The target was a long-chain-fatty-acid--CoA ligase from Pterygota, possibly just one domain of it.

Target sequence: MRAKNFGSGLVSLGLEPSPRSFVGIYSQNCPEWILAEQGAYCYSMVIVPLYDTLGPDACAYIIQQAEIGIVVCEDDAKCNLLLDKAPKCLRKLITMKEIRPATNQRAKNRGIEMLRFEEVERLGAAKNNKEVV

Starting nanobody, numbered sequentially along the chain: QVQLQESGGGLVQAGGSLRLSCAASGTIFRIFIMGWYRQAPGKEREFVATIFSNGSTDYADSVKGRFTISRDNAKNTVYLQMNSLKPEDTAVYYCAVLALIGRSRRHIRLYWGQGTQVTVSS

The predicted pose of the binder on its target:
């Protein structure tokens, strides 16, 4: 239920439910990581893991080249790393943990919408978009 | 699973050239990114070059103009042509592949090779 709700939320945020839609995840393994992966799969989307070993420059390059508009991000530190190098195509960050007000302002100054993971789940549950497997 | 086979490393004098190859095999639905990274002793692994599935490439500033990344899609193989080598290029070079596996459930995973040593003597 939660995974489907999250995936439905991604569609509601404007992602086409197709293999051409990429969603980045910048996080260590955790329950939300699995929920995002499973949710995206309910709607035929592709999860792009942004691994720490690649570094922030490589992660920004991947975001730019794949034109990734939405990244699910673990915490405040990882959000700031992405904001340091933010490609113009990055429009939304979905956060798992609490984010400092200063970080929210940085995102706003760059035209990037910040959403809580649970907020996306609620949006998806309300819209109840039909799965595309 | 994806397996990476690297080759082409070795010892070369400054100003020389080497060509690295990395062949990806296994249950691969689609390759998203192929690239090269390197790690010198006591340093963190750093980006060298990337080639995207659409053919786009990018290079670290330190290697632009000297290194060329290319790929053979039929063989799932990426190459790194390294010219005008400098002692500062000495490192273990790692192939990296982001690949979609699993046809019915699309799973993207990052795979690394075991590395190939490149040593550039003065």
């Amino acid at each position: 239920m939660r995974a489907k709700n999250f995936g439905s939320g991604l569609v509601s945020l404007g992602l086409e439910p197709s293999p051409r839609s990429f969603v980045g995840i910048y996080s260590q393994n955790c329950p939300e990581w699995i929920l995002a992966e499973q949710g995206a799969y309910c709607y035929s989307m592709v999860i792009v893991p942004l691994y720490d070993t690649l570094g922030p420059d490589a992660c920004a390059y991947i975001i730019q080249q794949a034109e990734i508009g939405i990244v699910v991000c673990e915490d405040d530190a990882k959000c700031n790393l992405l904001l340091d190098k933010a490609p113009k195509c990055l429009r939304k960050l979905i956060t798992m943990k609490e984010i400092r007000p200063a970080t929210n302002q940085r995102a706003k100054n760059r035209g990037i919408e910040m959403l809580r993971f649970e907020e996306v789940e609620r949006l998806g549950a309300a819209k109840n978009n039909k799965e595309v497997v | 699973q994806v397996q990476l086979q690297e080759s082409g490393g070795g010892l070369v004098q400054a100003g020389g050239s080497l060509r690295l190859s990395c062949a990806a095999s296994g249950t691969i639905f689609r390759i998203f990114i192929m690239g090269w990274y390197r790690q010198a002793p006591g340093k963190e692994r750093e980006f060298v070059a990337t080639i995207f599935s659409n053919g786009s490439t990018d290079y670290a500033d330190s290697v632009k103009g000297r290194f060329t990344i290319s790929r053979d899609n039929a063989k799932n193989t990426v190459y790194l042509q390294m010219n005008s080598l400098k002692p500062e290029d000495t490192a273990v070079y790692y192939c990296a592949v982001l690949a979609l596996i699993g046809r019915s459930r699309r799973h993207i995973r990052l795979y690394w090779g075991q590395g190939t040593q490149v040593t550039v003597s003065s």

All structures and effects described here came from a prediction model and may not reflect real binding.

The first design carried H107R in the binder's CDR3, and the predicted verdict was neutral for binding. The model could not place the starting nanobody on the target with any confidence, and arginine did not change that. The starting sequence remained the parent, the best design so far on which each new swap was made.

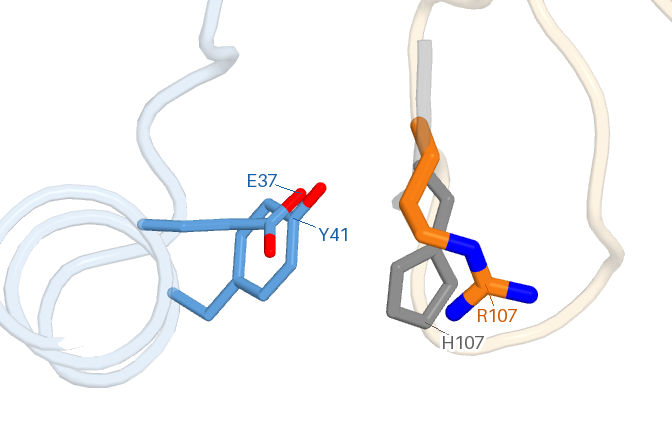
H107R near target E37 and Y41, with the old side chain gray, the new one orange and target residues blue. Dashes in these pictures mark polar contacts in a single prediction; a bond that most other predictions lack is treated as absent in the text.

Under I108Q, one residue along, predicted binding was impaired. Neither version had a reliable pose, so no particular contact could be blamed for the cost of replacing a hydrophobic side chain with a polar amide.

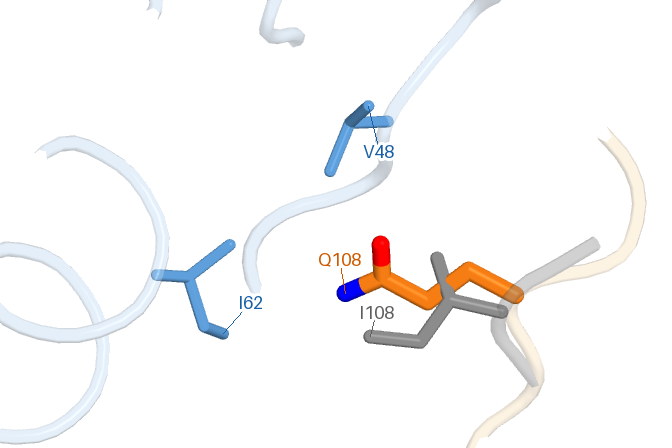
I108Q with target V48 and I62, the old binder laid onto the new pose.

T57S, in CDR2, probably left the binder holding about as tightly, going by the model. The swap kept the hydroxyl and removed only a methyl group. The pose stayed uncertain, and the parent was retained.

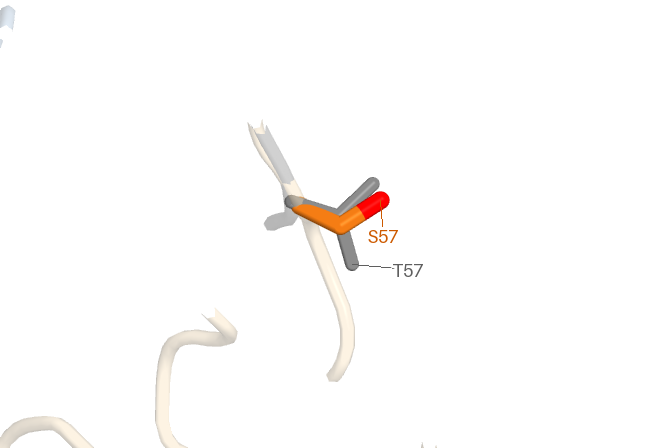
T57S, the old binder laid onto the new pose, with no target residue close enough to draw.

The next design combined T50H/D58E in CDR2 with L98N in CDR3, and was computed to be destabilizing for binding. It added a ring, lengthened an acid and made a hydrophobic position polar. With no dependable pose, the three effects could not be separated.

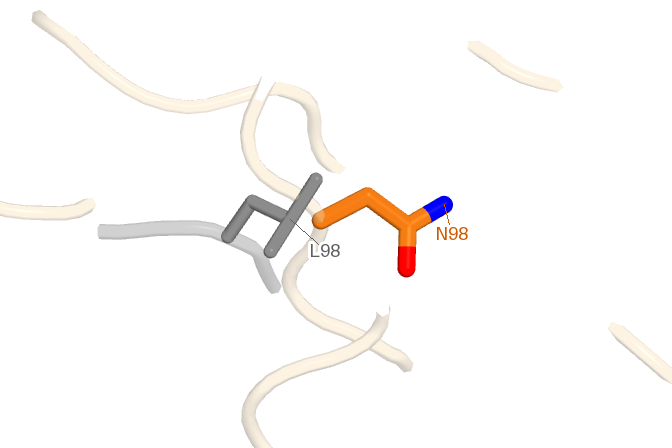
L98N, the old binder laid onto the new pose, with no target residue near enough to show.

Binding under L110D was predicted to suffer. A carboxylate is costly to bury where a leucine might sit comfortably, but this CDR3 position had no trustworthy contacts against which to check that idea.

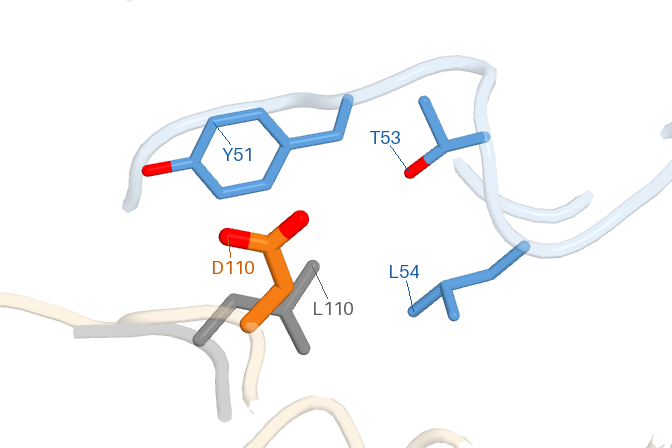
L110D beside target Y51, T53 and L54.

R105L, also in CDR3, was expected to leave the binder less tightly bound. It traded a positive charge for a hydrophobic side chain, and the nanobody still found no settled position.

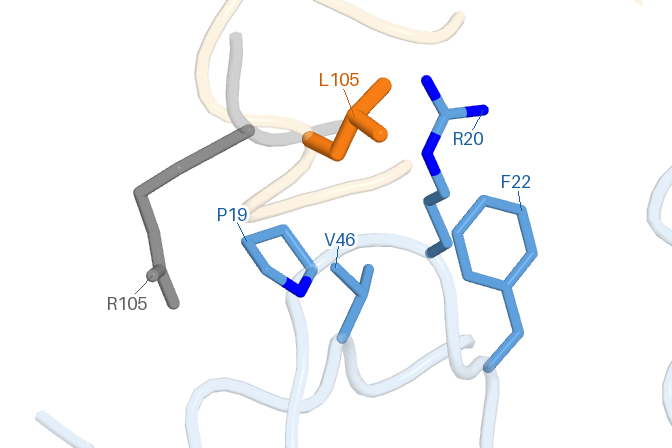
R105L with target P19, R20, F22 and V46, the old binder laid onto the new pose.

For R105T, the computed verdict was destabilizing. A small polar residue thus replaced arginine no better than leucine had. The length or charge may have mattered, though there was again no reliable interface to say how.

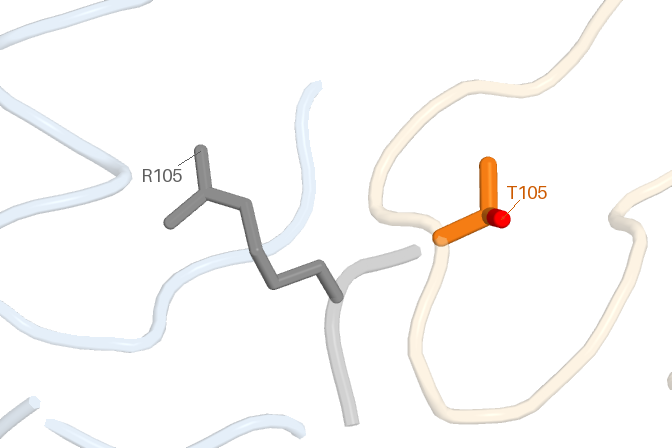
R105T, the old binder laid onto the new pose, with no target residue within drawing range.

With L110G, modelled binding was weakened. Glycine removed the side chain without adding a charge, which suggested that leucine itself offered something useful. The pose remained unresolved, and the starting sequence was still the parent.

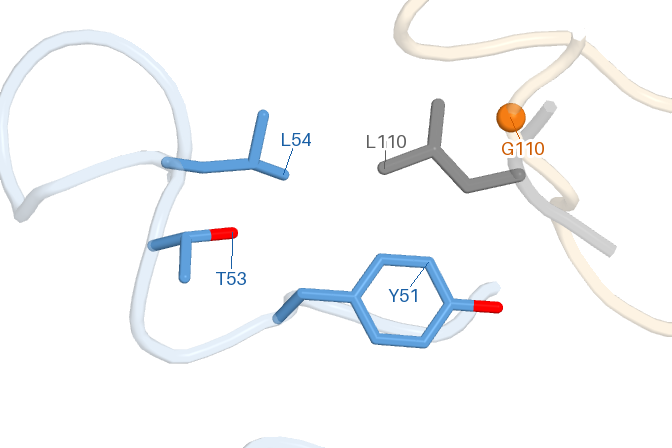
L110G beside target Y51, T53 and L54.

D58Y, in CDR2, was predicted to make the binder hold more tightly. The nanobody now took up a defined pose, in which Y58 only grazed target P56 and D57. Removing an acid from near D57 may have relieved repulsion, and the ring offered more surface for packing, but such light contact did not fully explain the gain. This design became the parent.

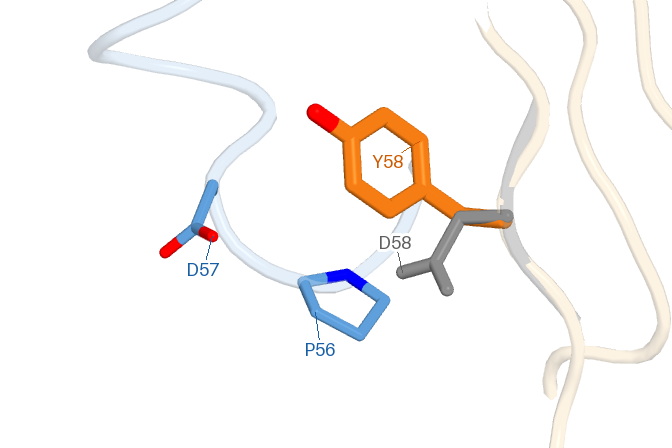
D58Y with target P56 and D57, the old binder laid onto the new pose.

H107R was then tried on this parent and came out neutral for predicted binding. The histidine had rested against target Y41, whereas arginine only brushed it. That contact apparently counted for little in this pose, and the swap was not kept.

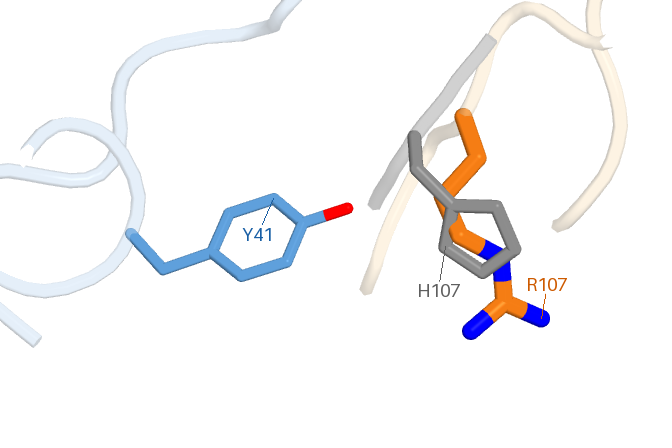
H107R next to target Y41.

Under F52L, in CDR2, binding was expected to be poorer. The binder's F52 had packed against target Y61, and with leucine the pose became uncertain again. Leucine is hydrophobic but lacks the broad, flat face that probably suited the tyrosine.

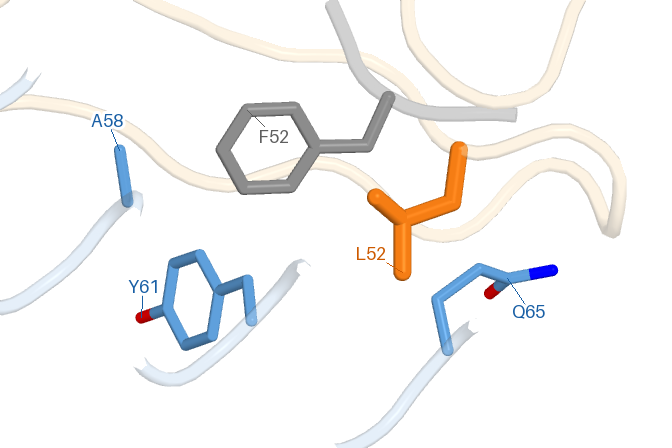
F52L with target A58, Y61 and Q65.

N54S/Y58I/L98V left the binder less tightly bound in the prediction. In the parent, binder N54 had packed on target Y61 and hydrogen-bonded to it through its own backbone, Y58 had skimmed target P56 and D57, and L98 had nestled against target Y51, L54 and I62. All three side chains became smaller, and the model could no longer place the binder. Lost packing was a plausible cause, but no single swap could be blamed.

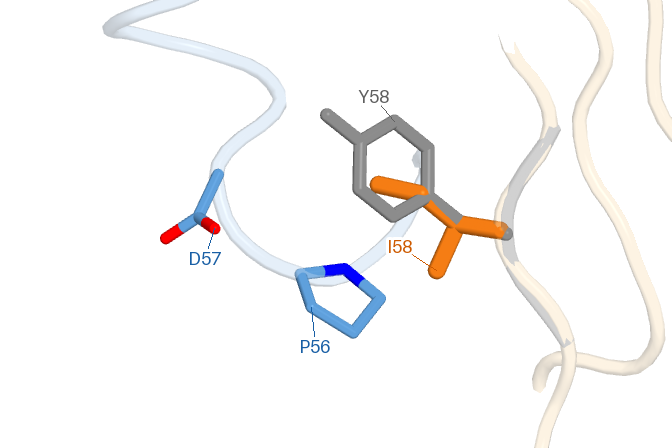
Y58I with target P56 and D57, the variant laid onto the earlier design's pose.

The computed verdict on F52I was destabilizing for binding. As with leucine, the packing on target Y61 gave way to an unresolved pose. Two aliphatic substitutes now suggested that hydrophobicity alone was not enough here.

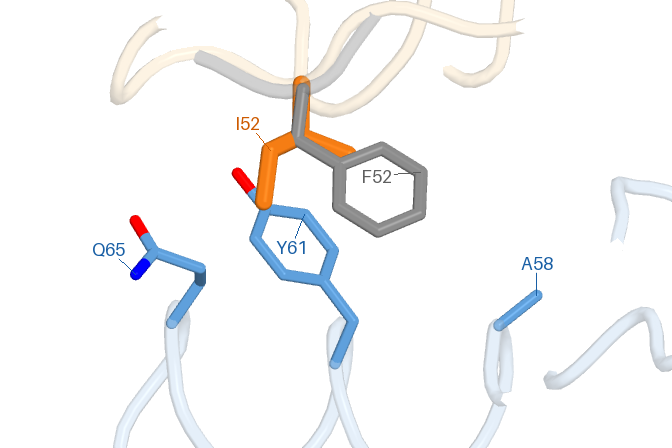
F52I with target A58, Y61 and Q65, the variant laid onto the earlier design's pose.

Predicted binding under L110K was impaired. The binder's L110 had lain against target Y51 and L54, and lysine left no dependable pose. Acid, base and glycine had now all fared worse than leucine, consistent with a patch that needed an uncharged side chain large enough to cover it.

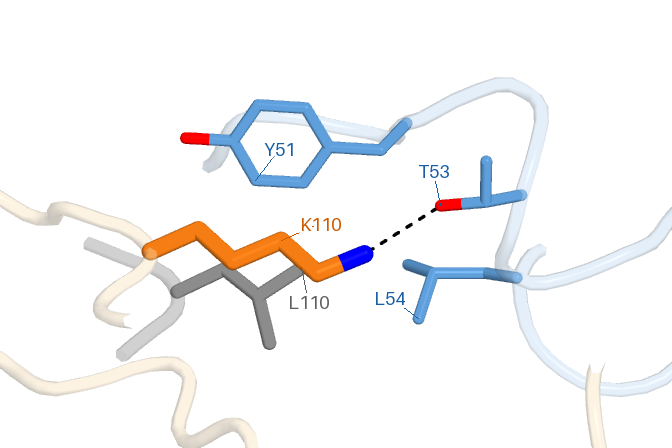
L110K with target Y51, T53 and L54.

F52G probably loosened the binder's hold, according to the model. Glycine left no side chain to meet target Y61 and may also have made CDR2 more flexible. The defined pose disappeared.

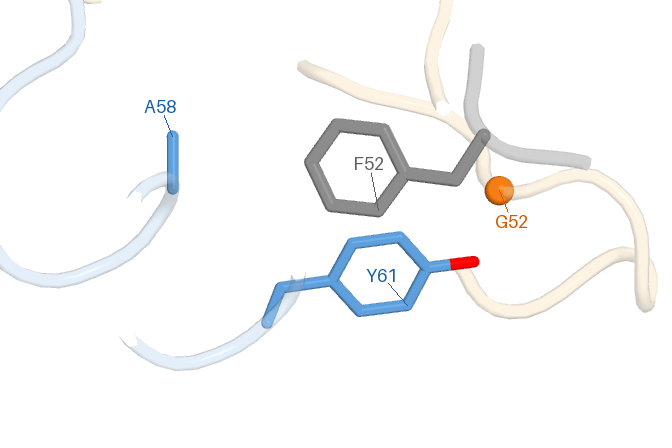
F52G with target A58 and Y61.

Another design joined I33L in CDR1 with L98K/H107R, and was predicted to be strongly destabilizing. Binder I33 had packed on target Y61 and I62, L98 on target Y51, L54 and I62, and H107 on target Y41, but the variant could not be placed reliably. H107R alone had been neutral on this parent, so suspicion fell on the other two swaps. A lysine charge in the hydrophobic cluster was the likelier culprit, though it was never tested alone.

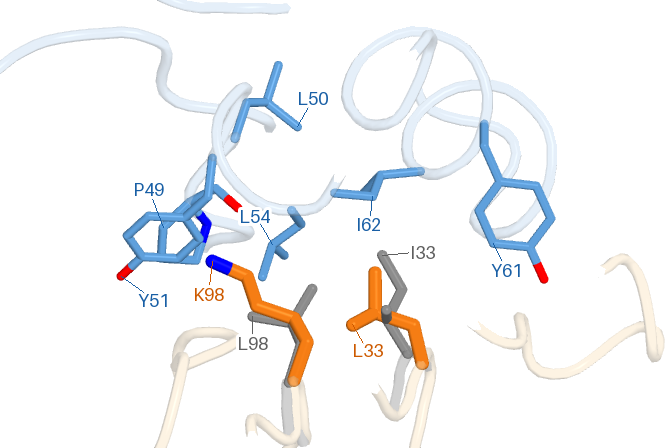
L98K and I33L with target P49, L50, Y51, L54, Y61 and I62, the variant laid onto the earlier design's pose.

Under F52Y, predicted binding was improved. Tyrosine packed on target Y61 just as phenylalanine had, fitting the inference from leucine, isoleucine and glycine that this position needed an aromatic ring. No new contact accounted for the benefit of the hydroxyl. This design, carrying F52Y/D58Y, became the parent.

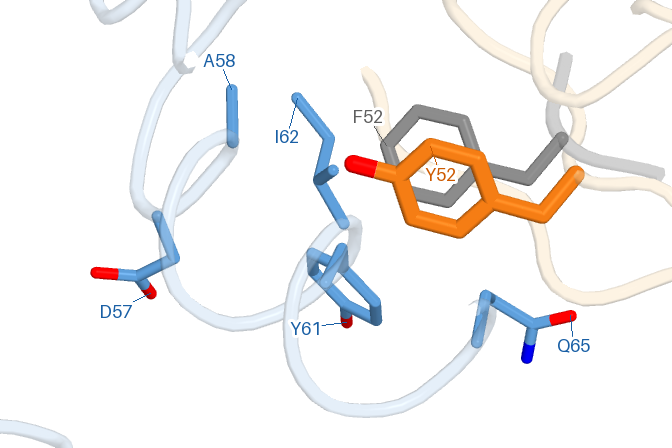
F52Y with target D57, A58, Y61, I62 and Q65.

I33M/H107R/I108Y was expected to leave the binder far more tightly bound, and it became the parent. The pose shifted. Binder H107 had made no consistent contact in the F52Y design, but R107 lay against target W33, E37, I47 and P49 and formed a salt bridge with E37. Binder I108 had packed on target V46, V48 and P49; Y108 kept the two valines and added a main-chain hydrogen bond with target I47, pairing CDR3 with a target strand. In CDR1, M33 kept the isoleucine's contact with target I62 but lost the one with L54.

The shift also brought binder F32 and Y52 onto target I62. Binder F47 moved from target G55 and P56 to Y61, and binder T50 lost its hydrogen bond to the backbone of target L54. Since H107R had twice been neutral alone, its salt bridge probably depended on the accompanying changes and the new pose. None of the three swaps could take the credit individually.

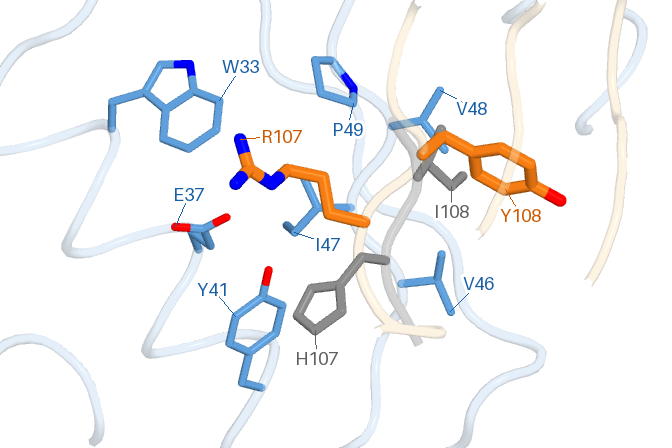
I108Y and H107R with target W33, E37, Y41, V46, I47, V48 and P49.

The best design overall was therefore I33M/F52Y/D58Y/H107R/I108Y, with a confidently modelled interface and far better predicted binding than the start.

Final sequence: QVQLQESGGGLVQAGGSLRLSCAASGTIFRIFMMGWYRQAPGKEREFVATIYSNGSTYYADSVKGRFTISRDNAKNTVYLQMNSLKPEDTAVYYCAVLALIGRSRRRYRLYWGQGTQVTVSS

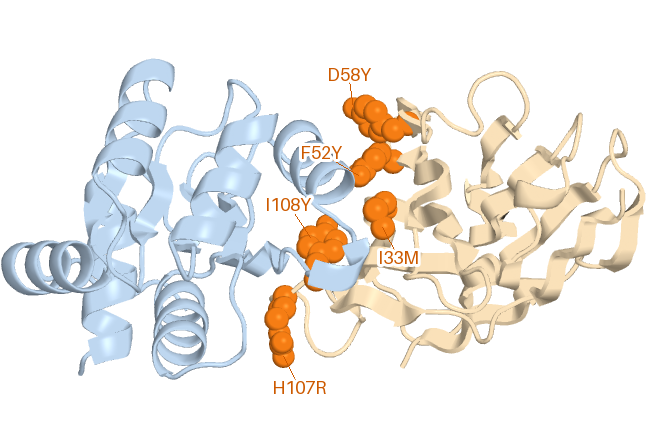
The final complex, with the target pale blue, the binder pale orange and side chains that differ from the start as orange spheres.

Taken together, the predictions favored aromatic and hydrophobic cover for the target helix bearing Y61 and I62. Binder F47, Y52 and Y58 packed on Y61, while F32, M33, Y52 and L98 gathered around I62. Polar groups suited the same helix further along, where binder Y58 hydrogen-bonded to target Q64 and Q65, and binder N54 to Q65. The clearest single-swap evidence was for tyrosine at binder positions 52 and 58.

The neighboring target patch of Y51, T53 and L54 favored nonpolar bulk. Binder L110 packed on Y51 and L54 and bonded to Y51 through its backbone, with framework W112 against T53 and framework Y37 against L54, hydrogen-bonded to its main chain. Along the target strand, the preferred arrangement had binder R106 and Y108 making backbone bonds to I47, Y108 covering V46 and V48, R106 reaching target Y41, and R107 pairing with target E37, although this emerged only from combined swaps.

The predictions argued against aliphatic residues or glycine at binder position 52, charge or glycine at 110, glutamine at 108, and leucine or threonine in place of R105, the last for reasons the contacts never showed. Smaller or more polar residues at 98 also looked unfavorable, with the caveat that they were only ever tried alongside other swaps.